# Side-chain changes in a minibinder against an AsnC-family regulator

The target was an AsnC-family transcriptional regulator from Limimaricola, possibly a single domain of the protein.

Target sequence: MSLPLFVQIRCKPGTTYKVADAIALKEIHSELYSTSGAFDLMVKIYVPEGEDIGMYLNEHLMGIEGIERTLTTQTFRVF

Starting binder, 88 residues: MEELRRLYRELDLESPREIAEFSRKVLRRLVELYKENGGEFPSNEARFLLFEIQSLKSQAEHEPPEYVREHVSRALREFMKRFERVYG

Co-folded model of the target and the binder:
């Protein structure tokens, strides 16, 4: 059973929907939320087994126009 | 749309694998419709259908089978009602 990771995304002003659209079109999210606070989006992602997490995110997420910064939280156990 | 309707009627909602495969076909169709519409969604409702079907596909692929059978299958049935309303 694979474990998800969570990515919080801060978007440039006015770009949140465009970023969300791009995420959906790359077919990478398991859950995608808009959020309040320091970040604008929260994404739950299952990285394919054996893939480097950083390279996977760089390939599929970091190239999206409108992203200012991200914070990735890796998980280790489901309770 | 008739192809997807037929596939949905034949879908085994007890099978996470079949749910995932069907969801992928709907996702591909929604991406096609987005591209055919000049890279725009016709409404926010249409945008959210794309977000939702990708999520349902991923959940069917990765979540425990009993969760898929109980929760993802229900969400897919509700999704299909909205999908028909928007694009039907």
């Amino acid at each position: 059973m694979s474990l998800p990771l969570f990515v919080q995304i801060r978007c440039k002003p006015g770009t949140t929907y465009k970023v969300a659209d791009a995420i959906a079109l790359k077919e990478i999210h398991s859950e995608l939320y808009s959020t309040s606070g320091a970040f604008d989006l929260m994404v739950k992602i299952y990285v394919p087994e054996g893939e480097d997490i950083g390279m996977y995110l760089n390939e599929h997420l970091m190239g999206i126009e409108g992203i200012e910064r991200t914070l990735t939280t890796q998980t280790f156990r489901v309770f | 749309m008739e192809e997807l309707r037929r596939l949905y009627r034949e879908l085994d909602l007890e099978s996470p694998r079949e749910i995932a495969e069907f969801s992928r076909k709907v996702l591909r169709r929604l991406v096609e419709l987005y591209k055919e519409n000049g890279g725009e969604f016709p409404s926010n409702e249409a945008r959210f259908l794309l977000f939702e079907i990708q999520s349902l596909k991923s959940q069917a692929e990765h979540e425990p089978p009993e969760y898929v059978r109980e929760h993802v299958s229900r969400a897919l049935r509700e999704f299909m009602k909205r999908f028909e309303r928007v694009y039907g």

The target's site ran from a helix (Y17, A20, D21, A24, L25) through a loop (E27 to H29) into a strand (S30 to L32), and took in K44, Y46 and the N-terminus. The binder faced it mainly with its third helix. All structures and outcomes here were computed, not measured. Every mutation was in the binder, and each variant was compared with the working design, the best so far.

## 1. R47→W and E63→K

Binder R47, in helix 3, lay against target Y17 and formed a salt bridge with D21; loop residue E63 paired with target K44 and hydrogen-bonded to Y46. The predicted effect was negative. No reliable pose emerged, perhaps because both salt bridges were removed.

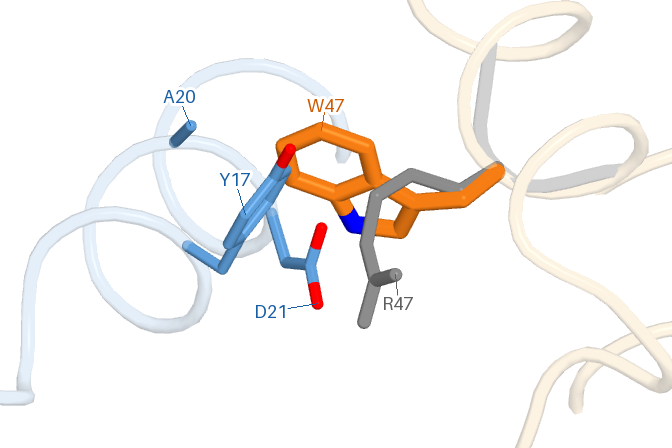
R47→W, laid onto the earlier pose near target Y17, A20 and D21, with the old side chain gray, the new one orange and target residues blue. Dashes in these pictures mark polar contacts in a single prediction; only those that persist from model to model count as bonds in the text.

## 2. F41→R and Q54→M

Binder F41 reached from a loop to target D21, while Q54, in helix 3, hydrogen-bonded to the backbone of target E27 and H29. The calculation disfavored the pair. The binder's placement was uncertain; methionine's inability to replace glutamine's hydrogen bonds may have contributed.

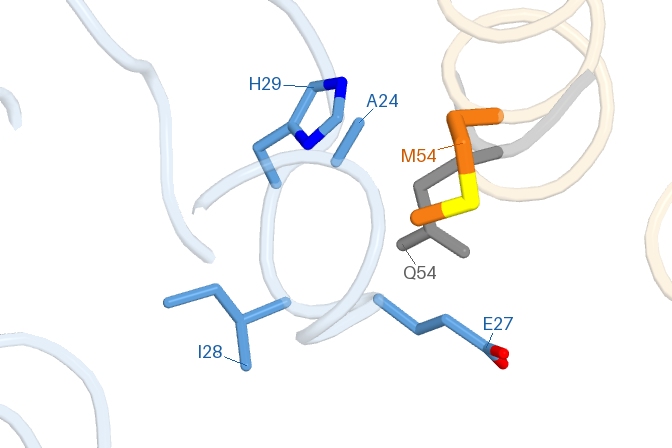
Q54→M near target A24, E27, I28 and H29.

## 3. L27→I and S58→G

Binder L27, in helix 2, touched target E27, and S58, in helix 3, hydrogen-bonded to target S30. The predicted effect was negative, with no dependable pose. Glycine removes the hydroxyl and tends to loosen helices, either of which could have mattered.

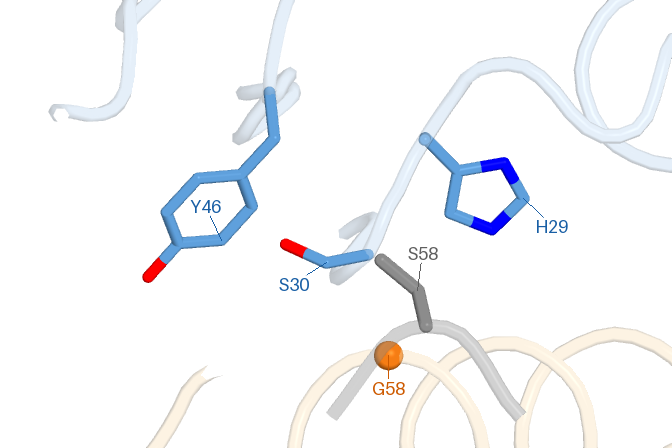
S58→G near target H29, S30 and Y46.

## 4. F41→Y and R47→V

Both original binder residues contacted target D21, and R47 also met Y17. This variant was disfavored and could not be placed reliably. Valine has neither arginine's reach nor its charge, a plausible cost beside aspartate.

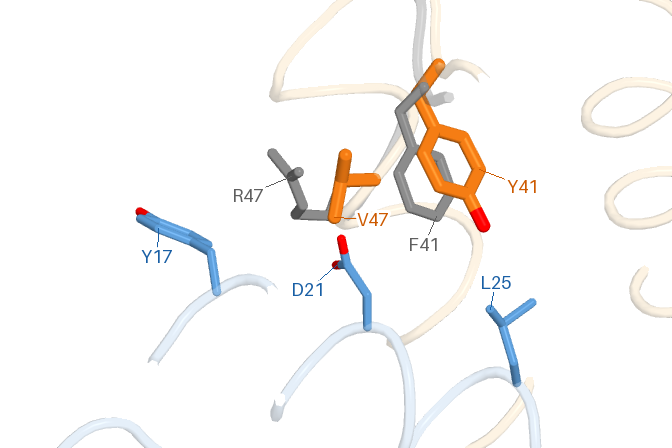
R47→V and F41→Y, laid onto the earlier pose near target Y17, D21 and L25.

## 5. F41→V and F48→Y

Binder F41 rested on target D21, and F48, in helix 3, on target Y17. The calculation went against the variant. With the pose unresolved, no contacts showed whether the smaller residue or the added hydroxyl was responsible.

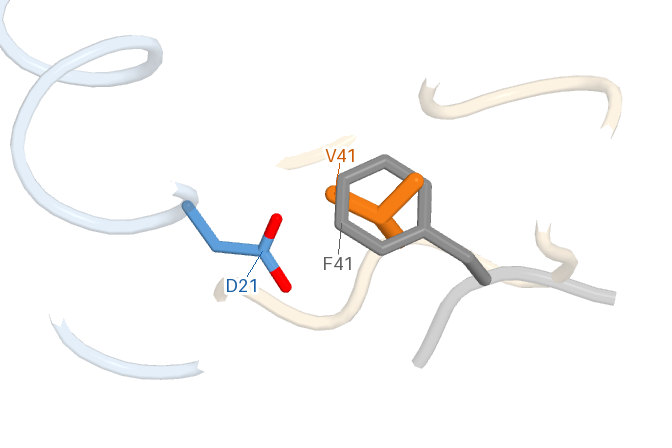
F41→V beside target D21.

## 6. F48→W and Q54→R

Binder F48 leaned on target Y17, and Q54 bonded to the target loop's backbone. The predicted effect was negative. No convincing complex formed, possibly because the larger side chains fitted poorly.

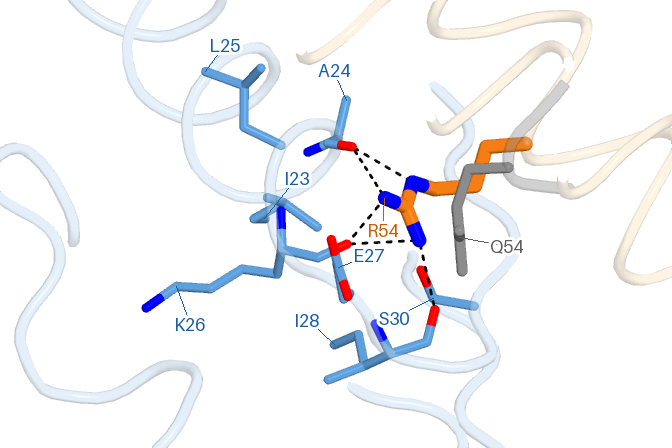
Q54→R near target I23 to I28 and S30.

## 7. F51→Y and S58→A

Binder F51, midway along helix 3, covered target A20, D21 and A24, with its backbone hydrogen-bonded to H29; S58 bonded to target S30. The calculation strongly favored this variant, which became the working design.

Y51 kept those contacts, reached target L32, and hydrogen-bonded to both the side chain and backbone of D21. A58 still touched S30 without a hydrogen bond, and binder K57 gained a salt bridge with target E27. Tyrosine probably helped by adding a polar anchor while preserving the ring's packing, though it was not tested alone.

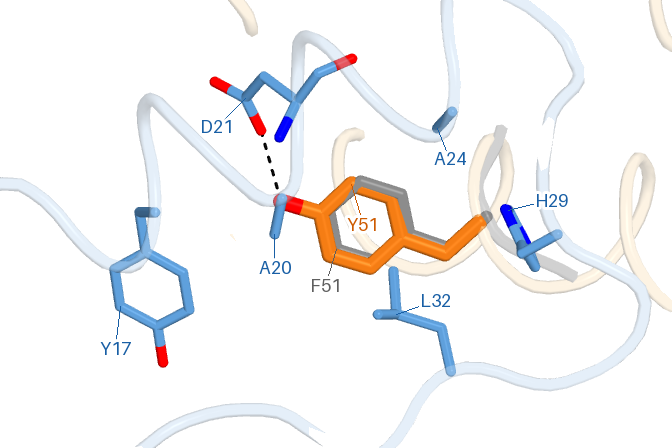
F51→Y among target Y17, A20, D21, A24, H29 and L32.

## 8. R47→Y and Y51→R

Binder R47 supplied the salt bridge to target D21, and Y51 bonded to the same aspartate. The predicted effect was strongly negative. The pose became uncertain, suggesting that the ring and the charge could not trade places.

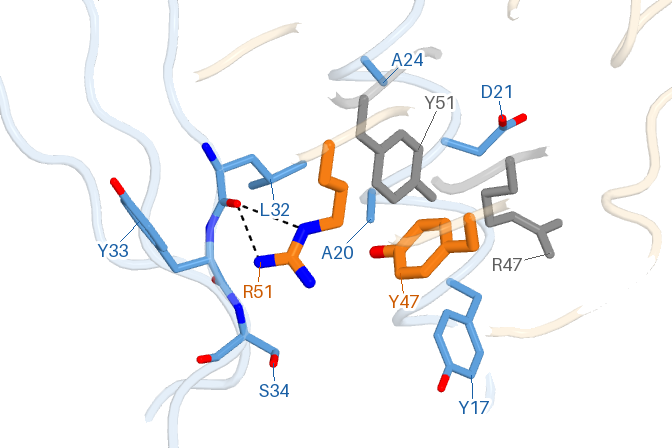
Y51→R and R47→Y near target Y17, A20, D21, A24 and L32.

## 9. A58→S and M80→W

Binder A58 touched target S30; M80, in helix 4, had no persistent target contact. The predicted effect was positive, and both mutations entered the working design.

Serine restored the hydrogen bond to S30, and binder S55 gained one to target H29. W80 made no steady contact either. The added bonds may explain the gain, although an indirect effect of tryptophan remained possible.

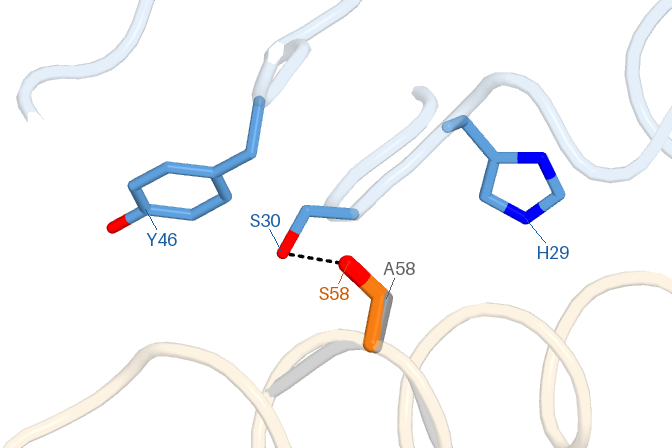
A58→S near target H29, S30 and Y46.

## 10. F48→K and L50→A

Binder F48 contacted target Y17, while L50, also in helix 3, covered target A24 and L25. The pair was heavily disfavored, leaving no trustworthy pose. Losing two large nonpolar groups probably weakened the predicted packing along the target helix.

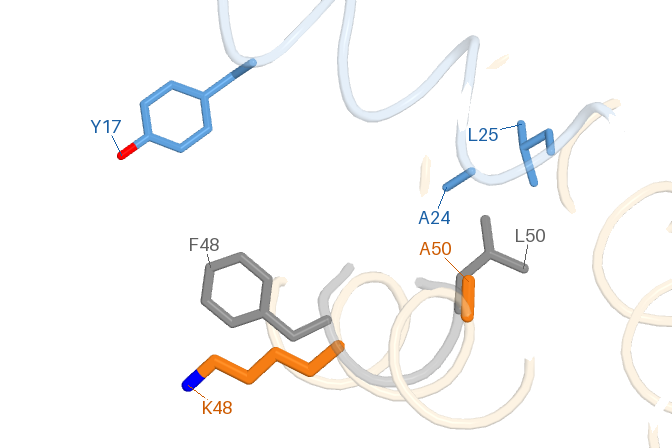
L50→A and F48→K near target Y17, A24 and L25.

## 11. Y51→R and S58→E

Binder Y51 spanned the target's helix and L32, and S58 bonded to target S30. The calculation strongly disfavored the changes and settled on no clear pose. Arginine may have replaced the ring poorly, and glutamate would have added bulk and charge near acidic target E31.

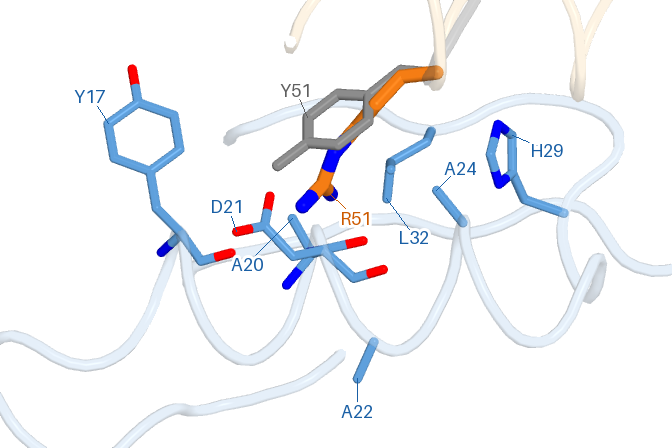
Y51→R, laid onto the earlier pose near target A20, D21, A24, H29 and L32.

## 12. L27→F and P42→K

Binder L27 lay against target E27, while loop residue P42 had no lasting target contact. This variant was favored and became the working design. F27 touched the same glutamate and K42 gained no steady partner, so the contacts did not explain the improvement.

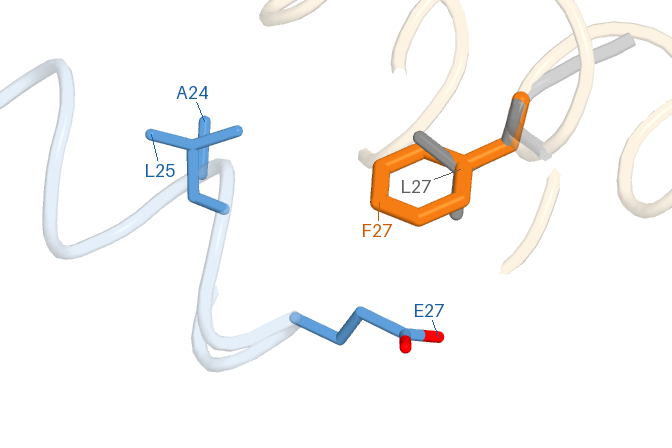
L27→F near target A24, L25 and E27.

## 13. Y34→V and Q54→E

Binder Y34, in helix 2, met target L25, and Q54 bonded to the backbone of target E27 and H29. The predicted effect was sharply negative, and no pose was reliable. Valine may have fallen short of L25, while glutamate lacks the amide's hydrogen-bond donor and could repel E27.

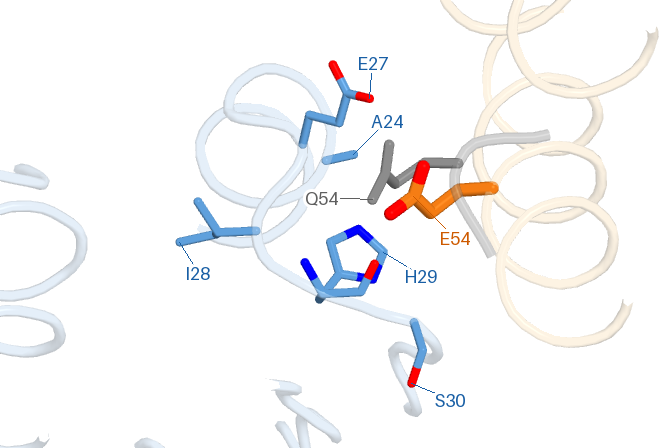
Q54→E near target A24 and E27 to S30.

## 14. R47→T and Q59→K

Binder R47 engaged target Y17 and D21; Q59, in helix 3, hydrogen-bonded to the backbone of target S30. The calculation was strongly against this pair.

K59 exchanged that bond for a salt bridge with target E31, but T47 only grazed D21. Binder F41 lost its contact with D21, Y51 its bond to that residue's backbone, and S55 its bond to target H29. The new charge pair apparently could not offset these losses.

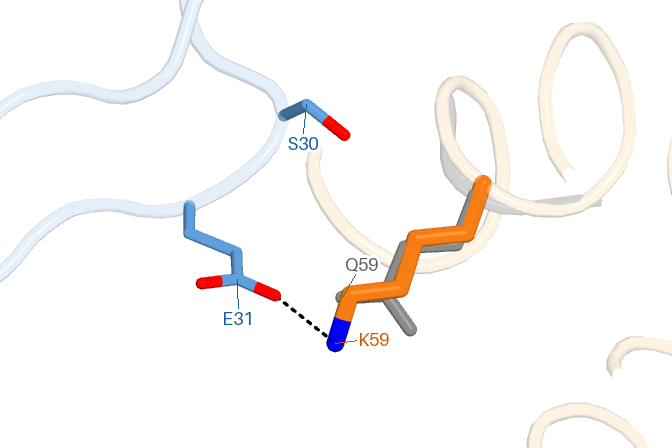
Q59→K beside target S30 and E31.

## 15. F27→L and Y51→I

Binder F27 touched target E27, and Y51 contacted target A20, D21, A24, H29 and L32. The predicted effect was negative.

L27 still met E27. I51 retained A24, L32 and the backbone bond to H29 but lost A20 and D21, while binder R47 and F48 came away from target Y17. A shorter side chain without a hydroxyl probably held the helix less well, though the reversion at 27 may also have cost something.

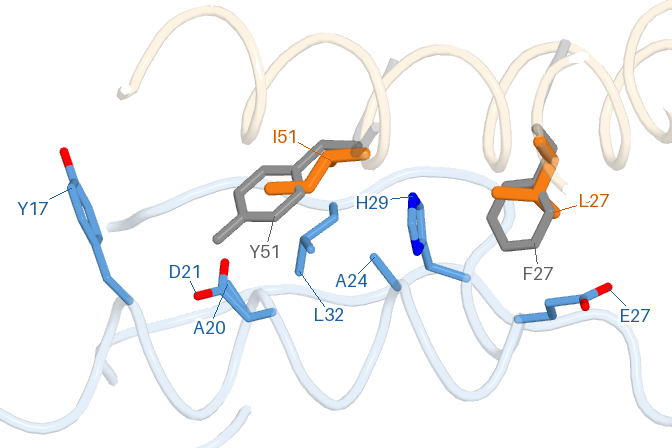
Y51→I and F27→L near target Y17, A20, D21, A24, E27, H29 and L32.

## 16. Y51→W and Q54→M

Binder Y51 bonded to target D21, and Q54 to the target loop's backbone. The variant was disfavored.

W51 kept a hydrogen bond to D21 and reached target Y17, but lost A24 and the bond to D21's backbone. M54 touched target A24, E27 and H29 without hydrogen bonding, and binder V31 met target L25. Added packing seemed a poor substitute for the lost polar contacts.

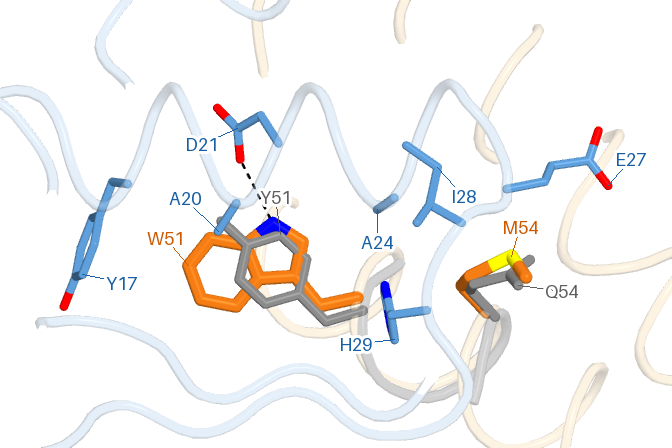
Y51→W and Q54→M near target Y17, A20, D21, A24, E27 and H29.

## 17. F27→V and E63→D

Binder F27 rested on target E27; E63 engaged target K44 and Y46 while lying close to like-charged E31. The predicted effect was strongly negative.

V27 still touched E27, but D63 held no steady contact. Binder Y51 lost target H29 and L32, and Q54 traded its backbone bond with target E27 for one with A24. Aspartate may have been too short, letting the binder shift.

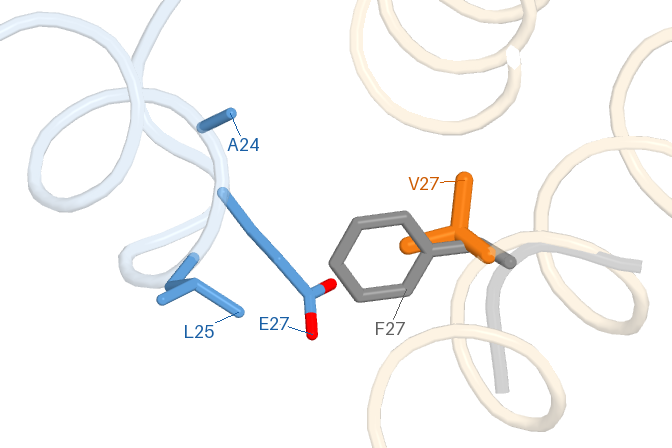
F27→V near target A24, L25 and E27.

## 18. S55→D and E63→D

Binder S55, in helix 3, hydrogen-bonded to target H29 and the backbone of S30, while E63 held target K44 and Y46. The calculation disfavored this pair by a wide margin.

D55 instead met target E31 and bonded to L32's backbone; D63 lost both partners yet stayed near E31. Binder R28 gained a salt bridge with target E27 and V31 touched L25, but Y51 and Q54 changed contacts as in variant 17. That repetition pointed to the shared E63→D, without isolating it.

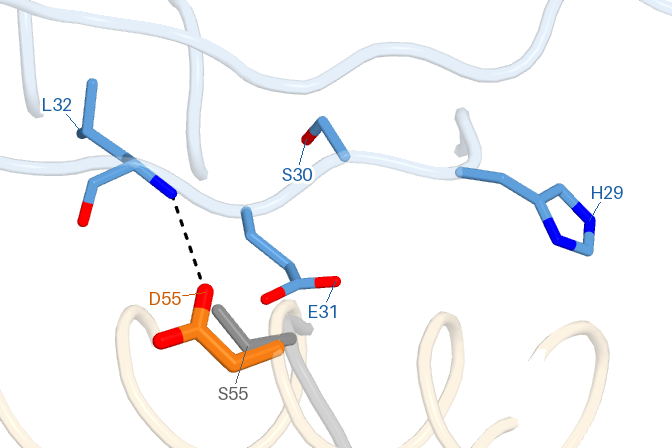
S55→D near target H29, S30, E31 and L32.

## What the predictions favor at this site

The best design was variant 12, carrying L27→F, P42→K, F51→Y and M80→W. It was strongly favored over the start and had a confidently predicted interface.

Final sequence: MEELRRLYRELDLESPREIAEFSRKVFRRLVELYKENGGEFKSNEARFLLYEIQSLKSQAEHEPPEYVREHVSRALREFWKRFERVYG

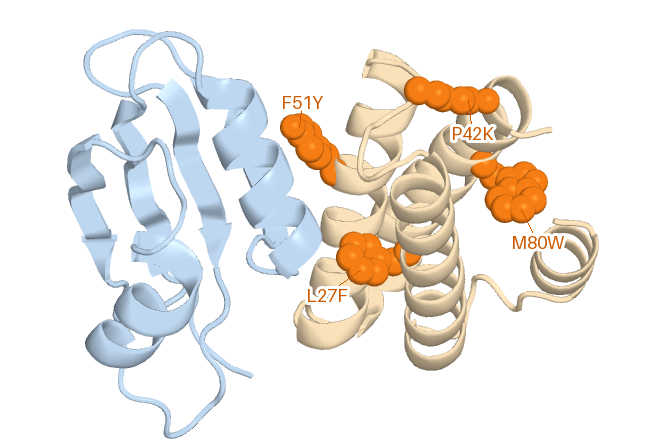
The final complex, with the target pale blue, the binder pale orange and side chains that differ from the start as orange spheres.

Along the target helix, the predictions favored tyrosine at binder position 51, combining packing with hydrogen bonds to target D21, and arginine at 47 to pair with that aspartate. Large, mostly nonpolar binder residues at 34, 41, 48 and 50 covered target Y17, D21, A24 and L25.

Along the target's loop and strand, the preference was polar: binder Q54, S55, S58 and Q59 hydrogen-bonded to target E27, H29 and S30, often through the backbone. Binder K57 and F27 flanked target E27, and E63 was long enough to reach target K44 and Y46.

Since mutations came in pairs, individual preferences remain inferences. The predictions argued against replacing binder R47 or Q54, exchanging Y51 for arginine, isoleucine or tryptophan, shrinking the nonpolar cover, shortening E63, or adding acids at 55 or 58 near target E31.